# Shaping a nanobody against translation initiation factor IF-3

Our target is translation initiation factor IF-3 from Anaplasma, a protein that helps bacterial ribosomes begin protein synthesis. The site we'll examine is a helix bearing both charged and hydrophobic side chains, together with neighboring strands and loops.

Here is the target, possibly a single domain of the protein: MSSIGQARSSSLKELKFRLNIEDNDYNIKLNNLKGFIEKGNKVKVSIRFVGRELQYKEVGLGILDRLVNDTEGVARPESSPRMDGNVMSMVFGSKGSGSSSSSLQ

And here is our starting nanobody: ELQLVESGGGLVQAGGSLTVSCAASGFTSSYNFEHWSRQAPGKERELVATINSHGIELYADTVKGRFTISRDNAKNTLYLQMNSLKPEDTAMYYCARNKDRNVYNLYWGQGTQVTVSG

In silico complex, binder last:
């Protein structure tokens, strides 16, 4: 690990999306995501499914994939989306977080 | 106008392999989210794998390591290579793709049946 990279603080931010998010709110949260990543934070994006929305998990995946597409060059997903109860989530880190370290989570 | 046509399904023995494909036409969006989902009788549809315009692949845990999603841009065709198939993989397999940036506007194919015996 580089000593310079280890001296910097990072944290996990969370951004919550509704399944039926409108484009304006999407863009606001996208800008927030990019800002957090550029400051060295990781971002957990979460989508809560309510009631019948659980039948539309592919729509939630579409939102996450759109975020992957729209953050190209800035952020990179750290793992596959996971579904925990009624919440789908995925963590984004910086594209060039520096180390291709094999260190664990 | 928009068309997704899955093919390549069939009957295969447990432990076997199969490739299904999905030919697309009529899509003009610059944002592309493509995926395979599957639905077994009496069960909810579940995600299998996704791929985006930059080639980033995501897999359901139940298929990770066994299935591979890919795309041939020249043929505008999405593929799913399925290895080490299990009876639990028996389902109708659907491809889907966004019609525009609105995530509620997914277009779905008619599906191709994969049946794993044994």

Numbering runs sequentially along each chain, without an antibody scheme, and the nanobody's three binding loops are CDR1, CDR2 and CDR3. Every structure and outcome here comes from prediction, and none from measurement. We compare each design with the best design so far, beginning with a nanobody that cannot be placed reliably on the target.

## 1. Positions 59 and 101

If we put leucine in place of Tyr59 in CDR2 and glycine in place of Arg101 in CDR3, predicted binding is about the same. Both side chains shrink and a positive charge disappears, but neither version docks convincingly, so we have no contacts to interpret. We keep the starting design.

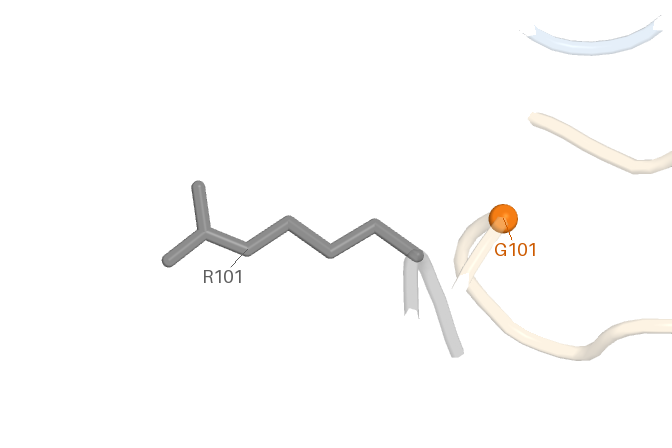
Glycine in place of Arg101, with the old binder overlaid on the new pose, the old side chain gray and the new orange; target residues, otherwise blue, are too distant to appear. Throughout, dashed lines are the polar contacts of just the one model drawn; only those that persist from model to model count as bonds in the text.

## 2. Position 59

As for histidine in place of Tyr59, the nanobody is expected to bind much as before. The smaller, more polar ring leaves its placement unresolved, and we set the edit aside.

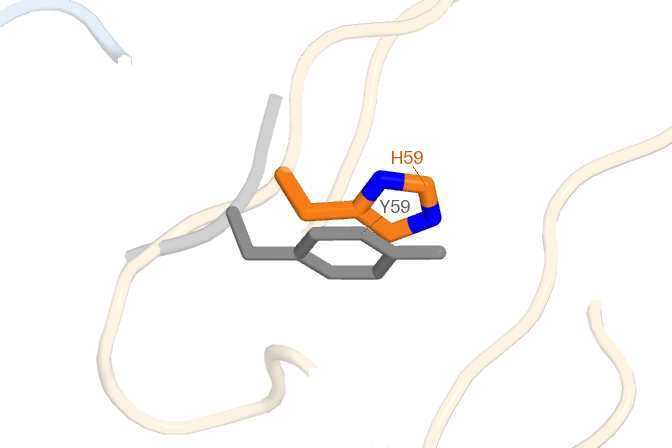
Histidine in place of Tyr59, with no target residue near enough to draw.

## 3. Position 33

Isoleucine in place of Phe33, in CDR1, is predicted to leave the nanobody about as able to bind. We exchange an aromatic ring for a branched hydrocarbon, with no dependable pose either way. Phe33 stays.

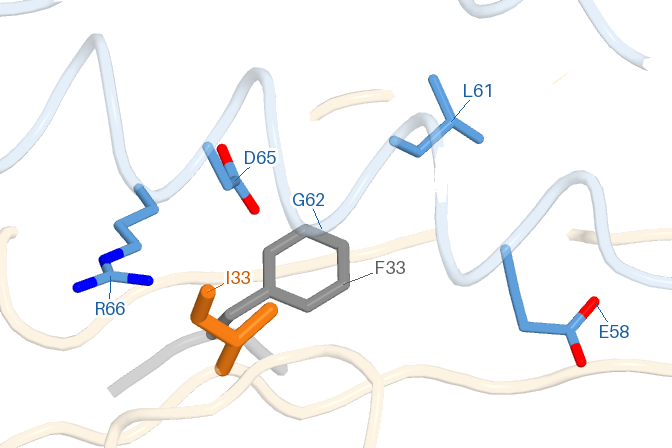
Isoleucine in place of Phe33, with target Glu58, Leu61, Gly62, Asp65 and Arg66.

## 4. Positions 31 and 101

With threonine in place of Tyr31 in CDR1 and histidine in place of Arg101, modeling suggests that the nanobody loses affinity. Both side chains shorten, but without trustworthy contacts we cannot explain the loss. Neither edit is kept.

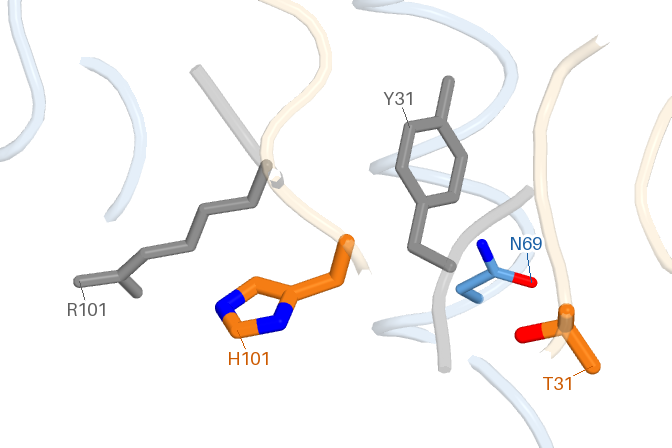
Threonine in place of Tyr31 and histidine in place of Arg101, with target Asn69 and the old binder overlaid on the new pose.

## 5. Positions 52 and 104

For arginine in place of Asn52 in CDR2 and threonine in place of Tyr104 in CDR3, the computed strength of binding roughly persists. Adding a charge to one loop and removing a ring from another leaves the docking uncertain. We stay with the starting design.

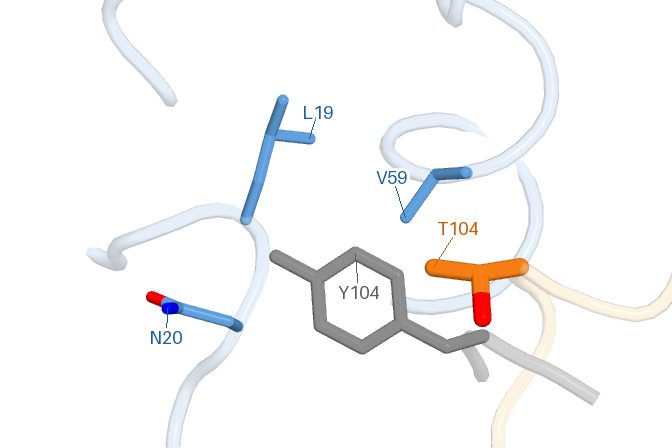
Threonine in place of Tyr104, with target Leu19, Asn20 and Val59.

## 6. Position 100

If we put glutamate in place of Asp100 in CDR3, binding is predicted to be better. The nanobody now has a credible pose, with its Phe33 against target Leu61, Gly62 and Asp65.

Yet Glu100 itself makes no lasting contact with the target. It carries the same charge on a chain one carbon longer, so the benefit may be indirect, perhaps through loop shape. This becomes the best design so far.

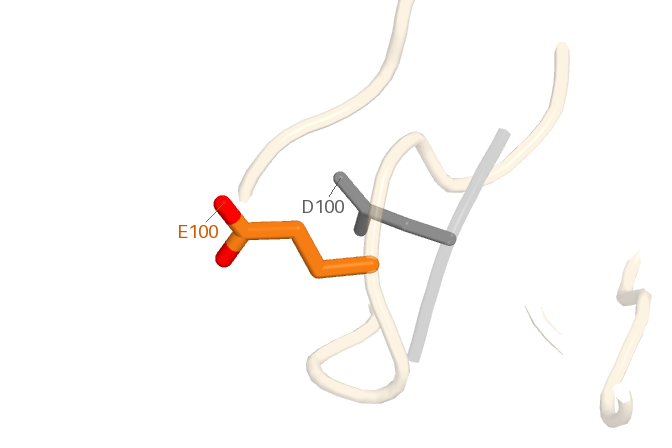
Glutamate in place of Asp100, with no target residue close enough to show.

## 7. Position 33

Returning to isoleucine in place of Phe33, now alongside Glu100, we get a nanobody predicted to bind more loosely. The ring lies over target Leu61, Gly62 and Asp65, and without it the pose becomes uncertain.

A flat ring plausibly covers this helix surface better than a branched chain. In design 3, there may simply be no settled interface for the same edit to disturb. We keep Phe33.

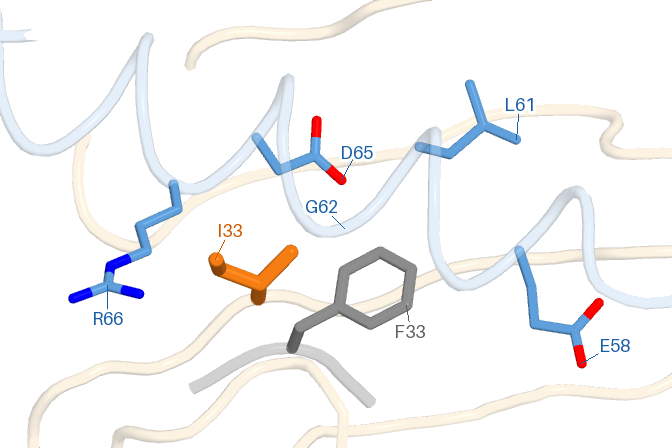
Isoleucine in place of Phe33, shown with target Glu58, Leu61, Gly62, Asp65 and Arg66.

## 8. Positions 56 and 57

Leucine in place of Ile56 and tyrosine in place of Glu57, both in CDR2, are predicted to leave the nanobody far better able to bind. Neither old residue touches the target consistently. Now Leu56 rests against target Pro77 and Ser80, and the backbone of Tyr57 hydrogen-bonds to that serine.

Elsewhere, binder Phe33 reaches target Pro81, binder His35 meets target Leu61, and framework Ser37 hydrogen-bonds to target Glu58. Some contacts go, including the hydrogen bond from binder Tyr31 to the backbone of target Arg66. Leucine's different branching may fit better, or removing a negative charge may help; we cannot separate the edits here. We carry both forward.

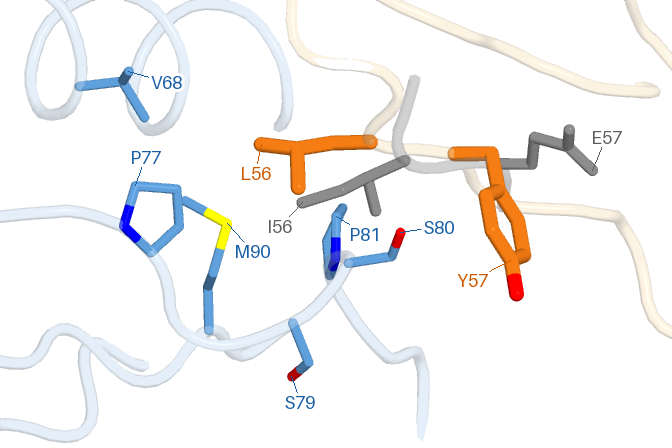
Leucine in place of Ile56 and tyrosine in place of Glu57, with target Pro77, Ser80 and Pro81 and the old binder overlaid on the new pose.

## 9. Positions 31 and 35

With lysine in place of Tyr31 and arginine in place of His35, both in CDR1, modeling suggests a large loss of affinity. Tyr31 only grazes target Asp65 and Asn69, whereas His35 sits against target Glu58 and Leu61. After the edits, no reliable pose remains.

Positive charges look attractive near those acidic residues, but arginine may be too long for the space histidine fills. We discard both edits.

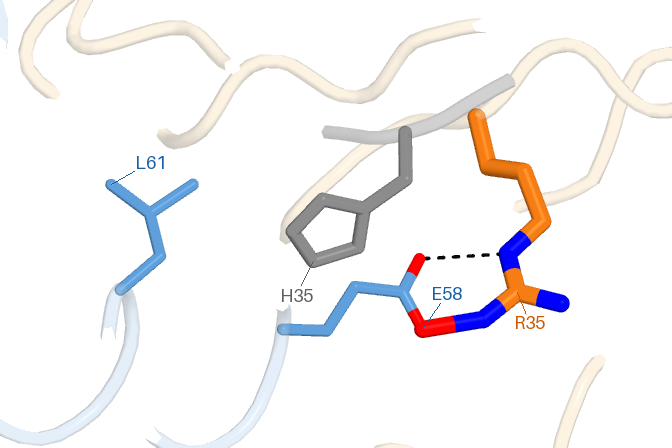
Arginine in place of His35, with target Glu58 and Leu61.

## 10. Position 56

For methionine in place of Leu56, the predicted strength of binding shrinks sharply. Where leucine touches target Pro77 and Ser80, methionine reaches target Val68, Pro77, Pro81 and Met90.

But the pose shifts, and binder Phe33 leaves target Leu61, Asp65 and Pro81 for target Glu58. The longer chain seems to gain its hydrophobic contacts at the expense of the wider fit. Leu56 stays.

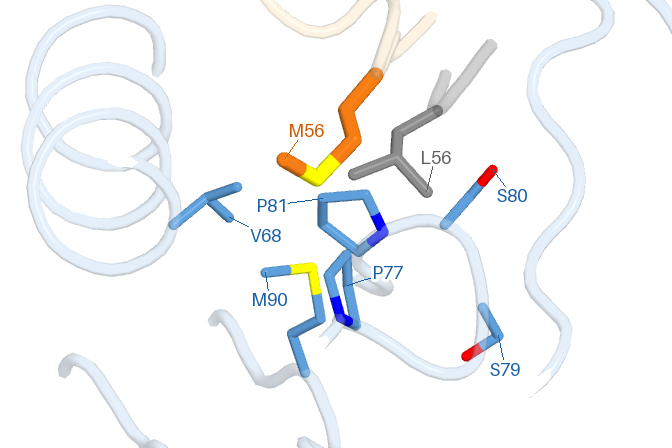
Methionine in place of Leu56, with target Val68, Pro77, Ser80, Pro81 and Met90.

## 11. Positions 57 and 104

If we put glutamate in place of Tyr57 and phenylalanine in place of Tyr104, binding is expected to be far poorer. Beforehand, the Tyr57 backbone bonds to target Ser80 and Tyr104 leans on target Val59. Afterward, the nanobody has no clear placement.

The restored negative charge, the missing hydroxyl at 104, or both could be responsible. We retain both tyrosines.

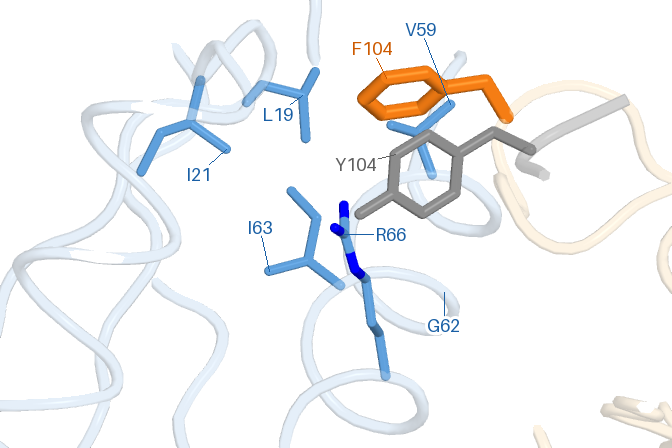
Phenylalanine in place of Tyr104, with target Leu19, Ile21, Val59 and Ile63.

## 12. Position 106

As for phenylalanine in place of Leu106 in CDR3, the nanobody is predicted to bind much more loosely. Either side chain touches target Glu58, but framework Ser37 now loses its hydrogen bond to that glutamate. Binder His35 also parts from target Leu61, and binder Phe33 from target Pro81.

The bulkier ring may crowd its neighbors out of position, so we keep leucine.

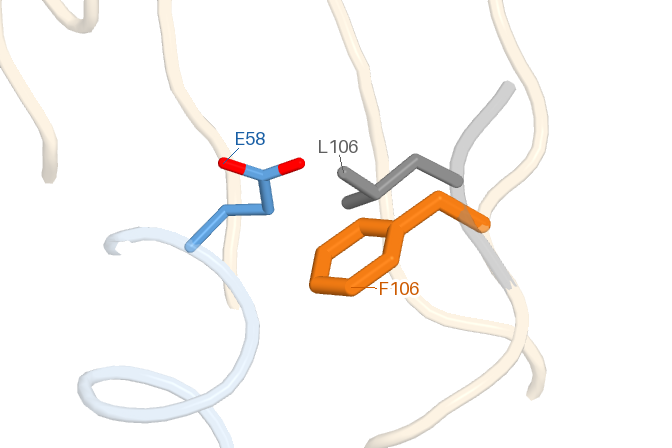
Phenylalanine in place of Leu106, with target Glu58.

## 13. Position 56

Glutamate in place of Leu56 is expected to leave the nanobody far less able to bind. Leucine's packing against target Pro77 and Ser80 gives way to a negative charge near target Asp65. The pose moves, and framework Ser37 again lets go of target Glu58.

Repulsion between like charges probably adds to the cost of lost packing. We drop the edit.

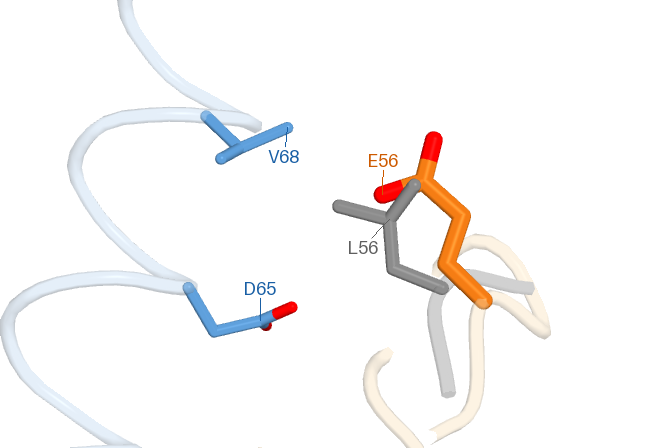
Glutamate in place of Leu56, with target Asp65 and Val68 and the old binder overlaid on the new pose.

## 14. Positions 33 and 106

With aspartate in place of Phe33 and glycine in place of Leu106, modeling suggests that affinity falls steeply. We remove the ring covering target Leu61, Asp65 and Pro81, along with the side chain against target Glu58, and the docking becomes unreliable.

Both edits strip away hydrophobic surface, and the new aspartate may also repel target Asp65. Neither goes forward.

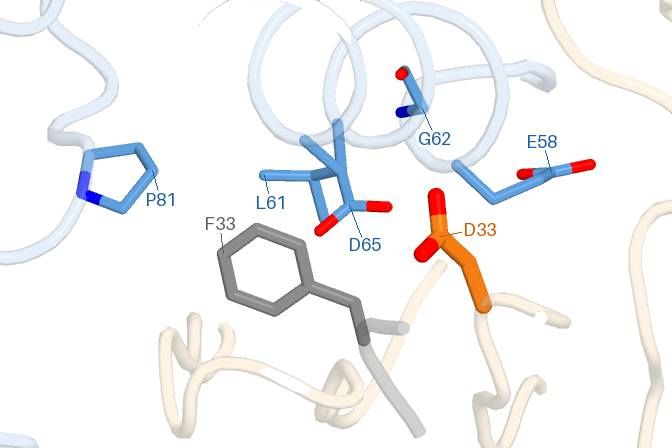
Aspartate in place of Phe33, with target Glu58, Leu61, Gly62, Asp65 and Pro81.

## 15. Positions 33 and 104

For glutamate in place of Phe33 and histidine in place of Tyr104, the computed strength of binding shrinks greatly. An acid again replaces the ring beside target Leu61 and Asp65, while a smaller ring replaces the tyrosine on target Val59. No convincing pose survives.

This fits a preference for phenylalanine at 33, although the histidine may share responsibility. We keep neither edit.

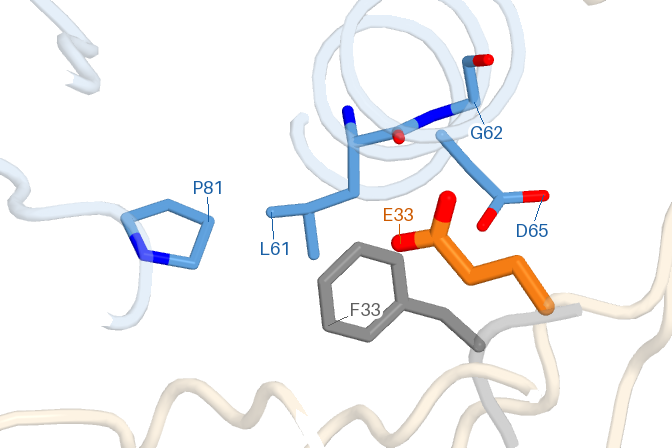
Glutamate in place of Phe33, with target Leu61, Gly62, Asp65 and Pro81.

## 16. Position 32

If we put glutamate in place of Asn32 in CDR1, predicted binding is far poorer. Asparagine just brushes target Asp65, and glutamate finds no stable partner. Binder Leu58 also loses its packing against target Pro81.

These small changes hardly explain so large a loss, though an added negative charge near target Asp65 may contribute. Asn32 stays.

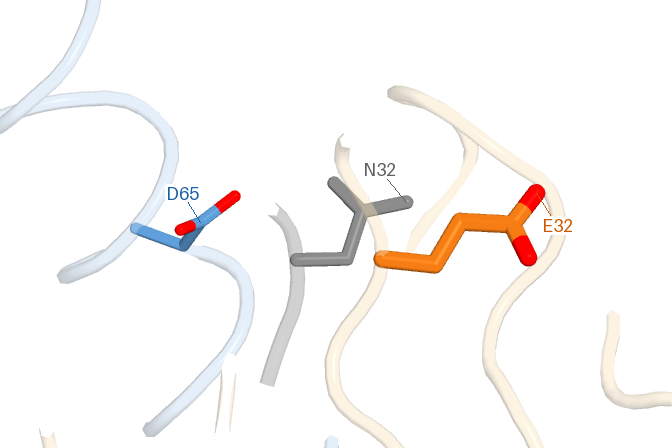
Glutamate in place of Asn32, with target Asp65.

## 17. Positions 54 and 103

Turning to asparagine in place of His54 in CDR2 and proline in place of Val103 in CDR3, we have a nanobody predicted to bind more tightly. Position 54 gives up its contact with target Val68. Proline, however, settles against target Gly62, Ile63 and Arg66, where valine has no consistent contact.

The backbone of binder Phe33 gains a hydrogen bond to target Asp65, and binder Leu58 reaches target Met83, although framework Glu44 loses a hydrogen bond to target Gln55. Proline may stiffen CDR3 in a shape that suits the helix, but neither edit is tested alone. Both enter the best design so far.

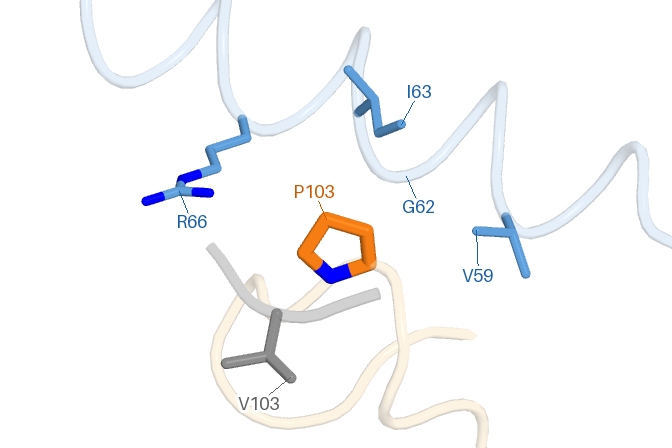
Proline in place of Val103, with target Val59, Gly62, Ile63 and Arg66 and the old binder overlaid on the new pose.

## 18. Positions 101 and 104

Tyrosine in place of Arg101 and serine in place of Tyr104 are predicted to leave the nanobody much less able to bind. Tyr101 preserves arginine's packing and hydrogen bond with target Asn69. Ser104 loses both the packing against target Val59 and a hydrogen bond to the backbone of target Leu19.

Binder Phe33 also loses its backbone bond to target Asp65. Serine's short reach is a plausible cause, though we cannot rule out the other edit. We set both aside.

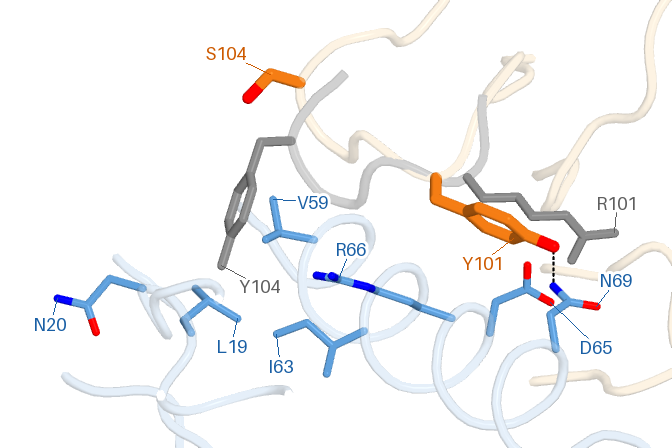
Tyrosine in place of Arg101 and serine in place of Tyr104, with target Leu19, Val59, Asp65 and Asn69.

## 19. Position 52

With serine in place of Asn52, modeling suggests that the nanobody loses affinity. Asparagine has no persistent target contact here, while serine touches target Leu61 and Asp65 and hydrogen-bonds to the latter.

However, the pose shifts, and binder Phe33 loses its hold on those same residues. As in design 10, new local contacts appear to displace more useful ones. We keep Asn52.

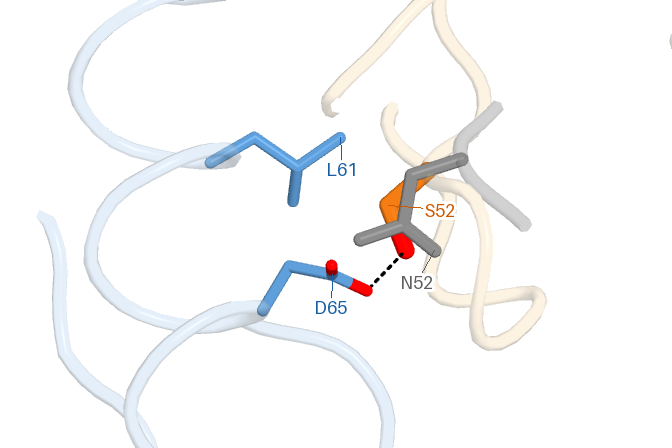
Serine in place of Asn52, with target Leu61 and Asp65 and the old binder overlaid on the new pose.

## What this target wants from a binder

The overall best is design 17, with a confidently modeled interface and far better predicted binding than the start. It carries asparagine in place of His54, leucine in place of Ile56, tyrosine in place of Glu57, glutamate in place of Asp100 and proline in place of Val103.

Here is its sequence: ELQLVESGGGLVQAGGSLTVSCAASGFTSSYNFEHWSRQAPGKERELVATINSNGLYLYADTVKGRFTISRDNAKNTLYLQMNSLKPEDTAMYYCARNKERNPYNLYWGQGTQVTVSG

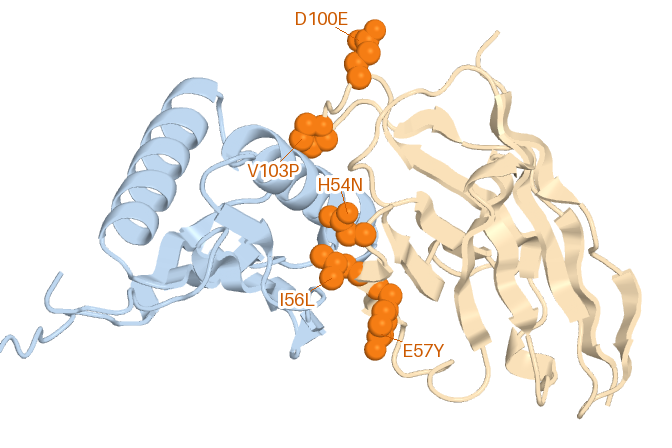
The final complex, with the target pale blue, the binder pale orange and the side chains that differ from the start as orange spheres.

So what do the predictions favor? In CDR1, they favor an aromatic Phe33 over target Leu61, Asp65 and Pro81, with compact His35 alongside. In CDR2, they favor leucine at 56 against target Pro77 and Ser80, paired with Tyr57, while binder Leu58 covers target Pro81 through Met83.

In CDR3, they favor Glu100, apparently acting indirectly, and Pro103 against the helix, tested only together with Asn54. Binder Arg101 hydrogen-bonds to target Asn69, and Tyr104 offers both a ring for target Val59 and a hydroxyl for the backbone of target Leu19.

The framework takes part as well. Target Glu58 receives a hydrogen bond from binder Ser37 and a salt bridge from binder Arg45, with binder Leu47, Trp108 and CDR3's Leu106 packed around it.

The predictions argue against acidic side chains at binder positions 32 and 56, and probably 33, all near target Asp65. They also disfavor a bulky ring at 106 and edits that gain local contacts while pulling Phe33 from its patch on the target.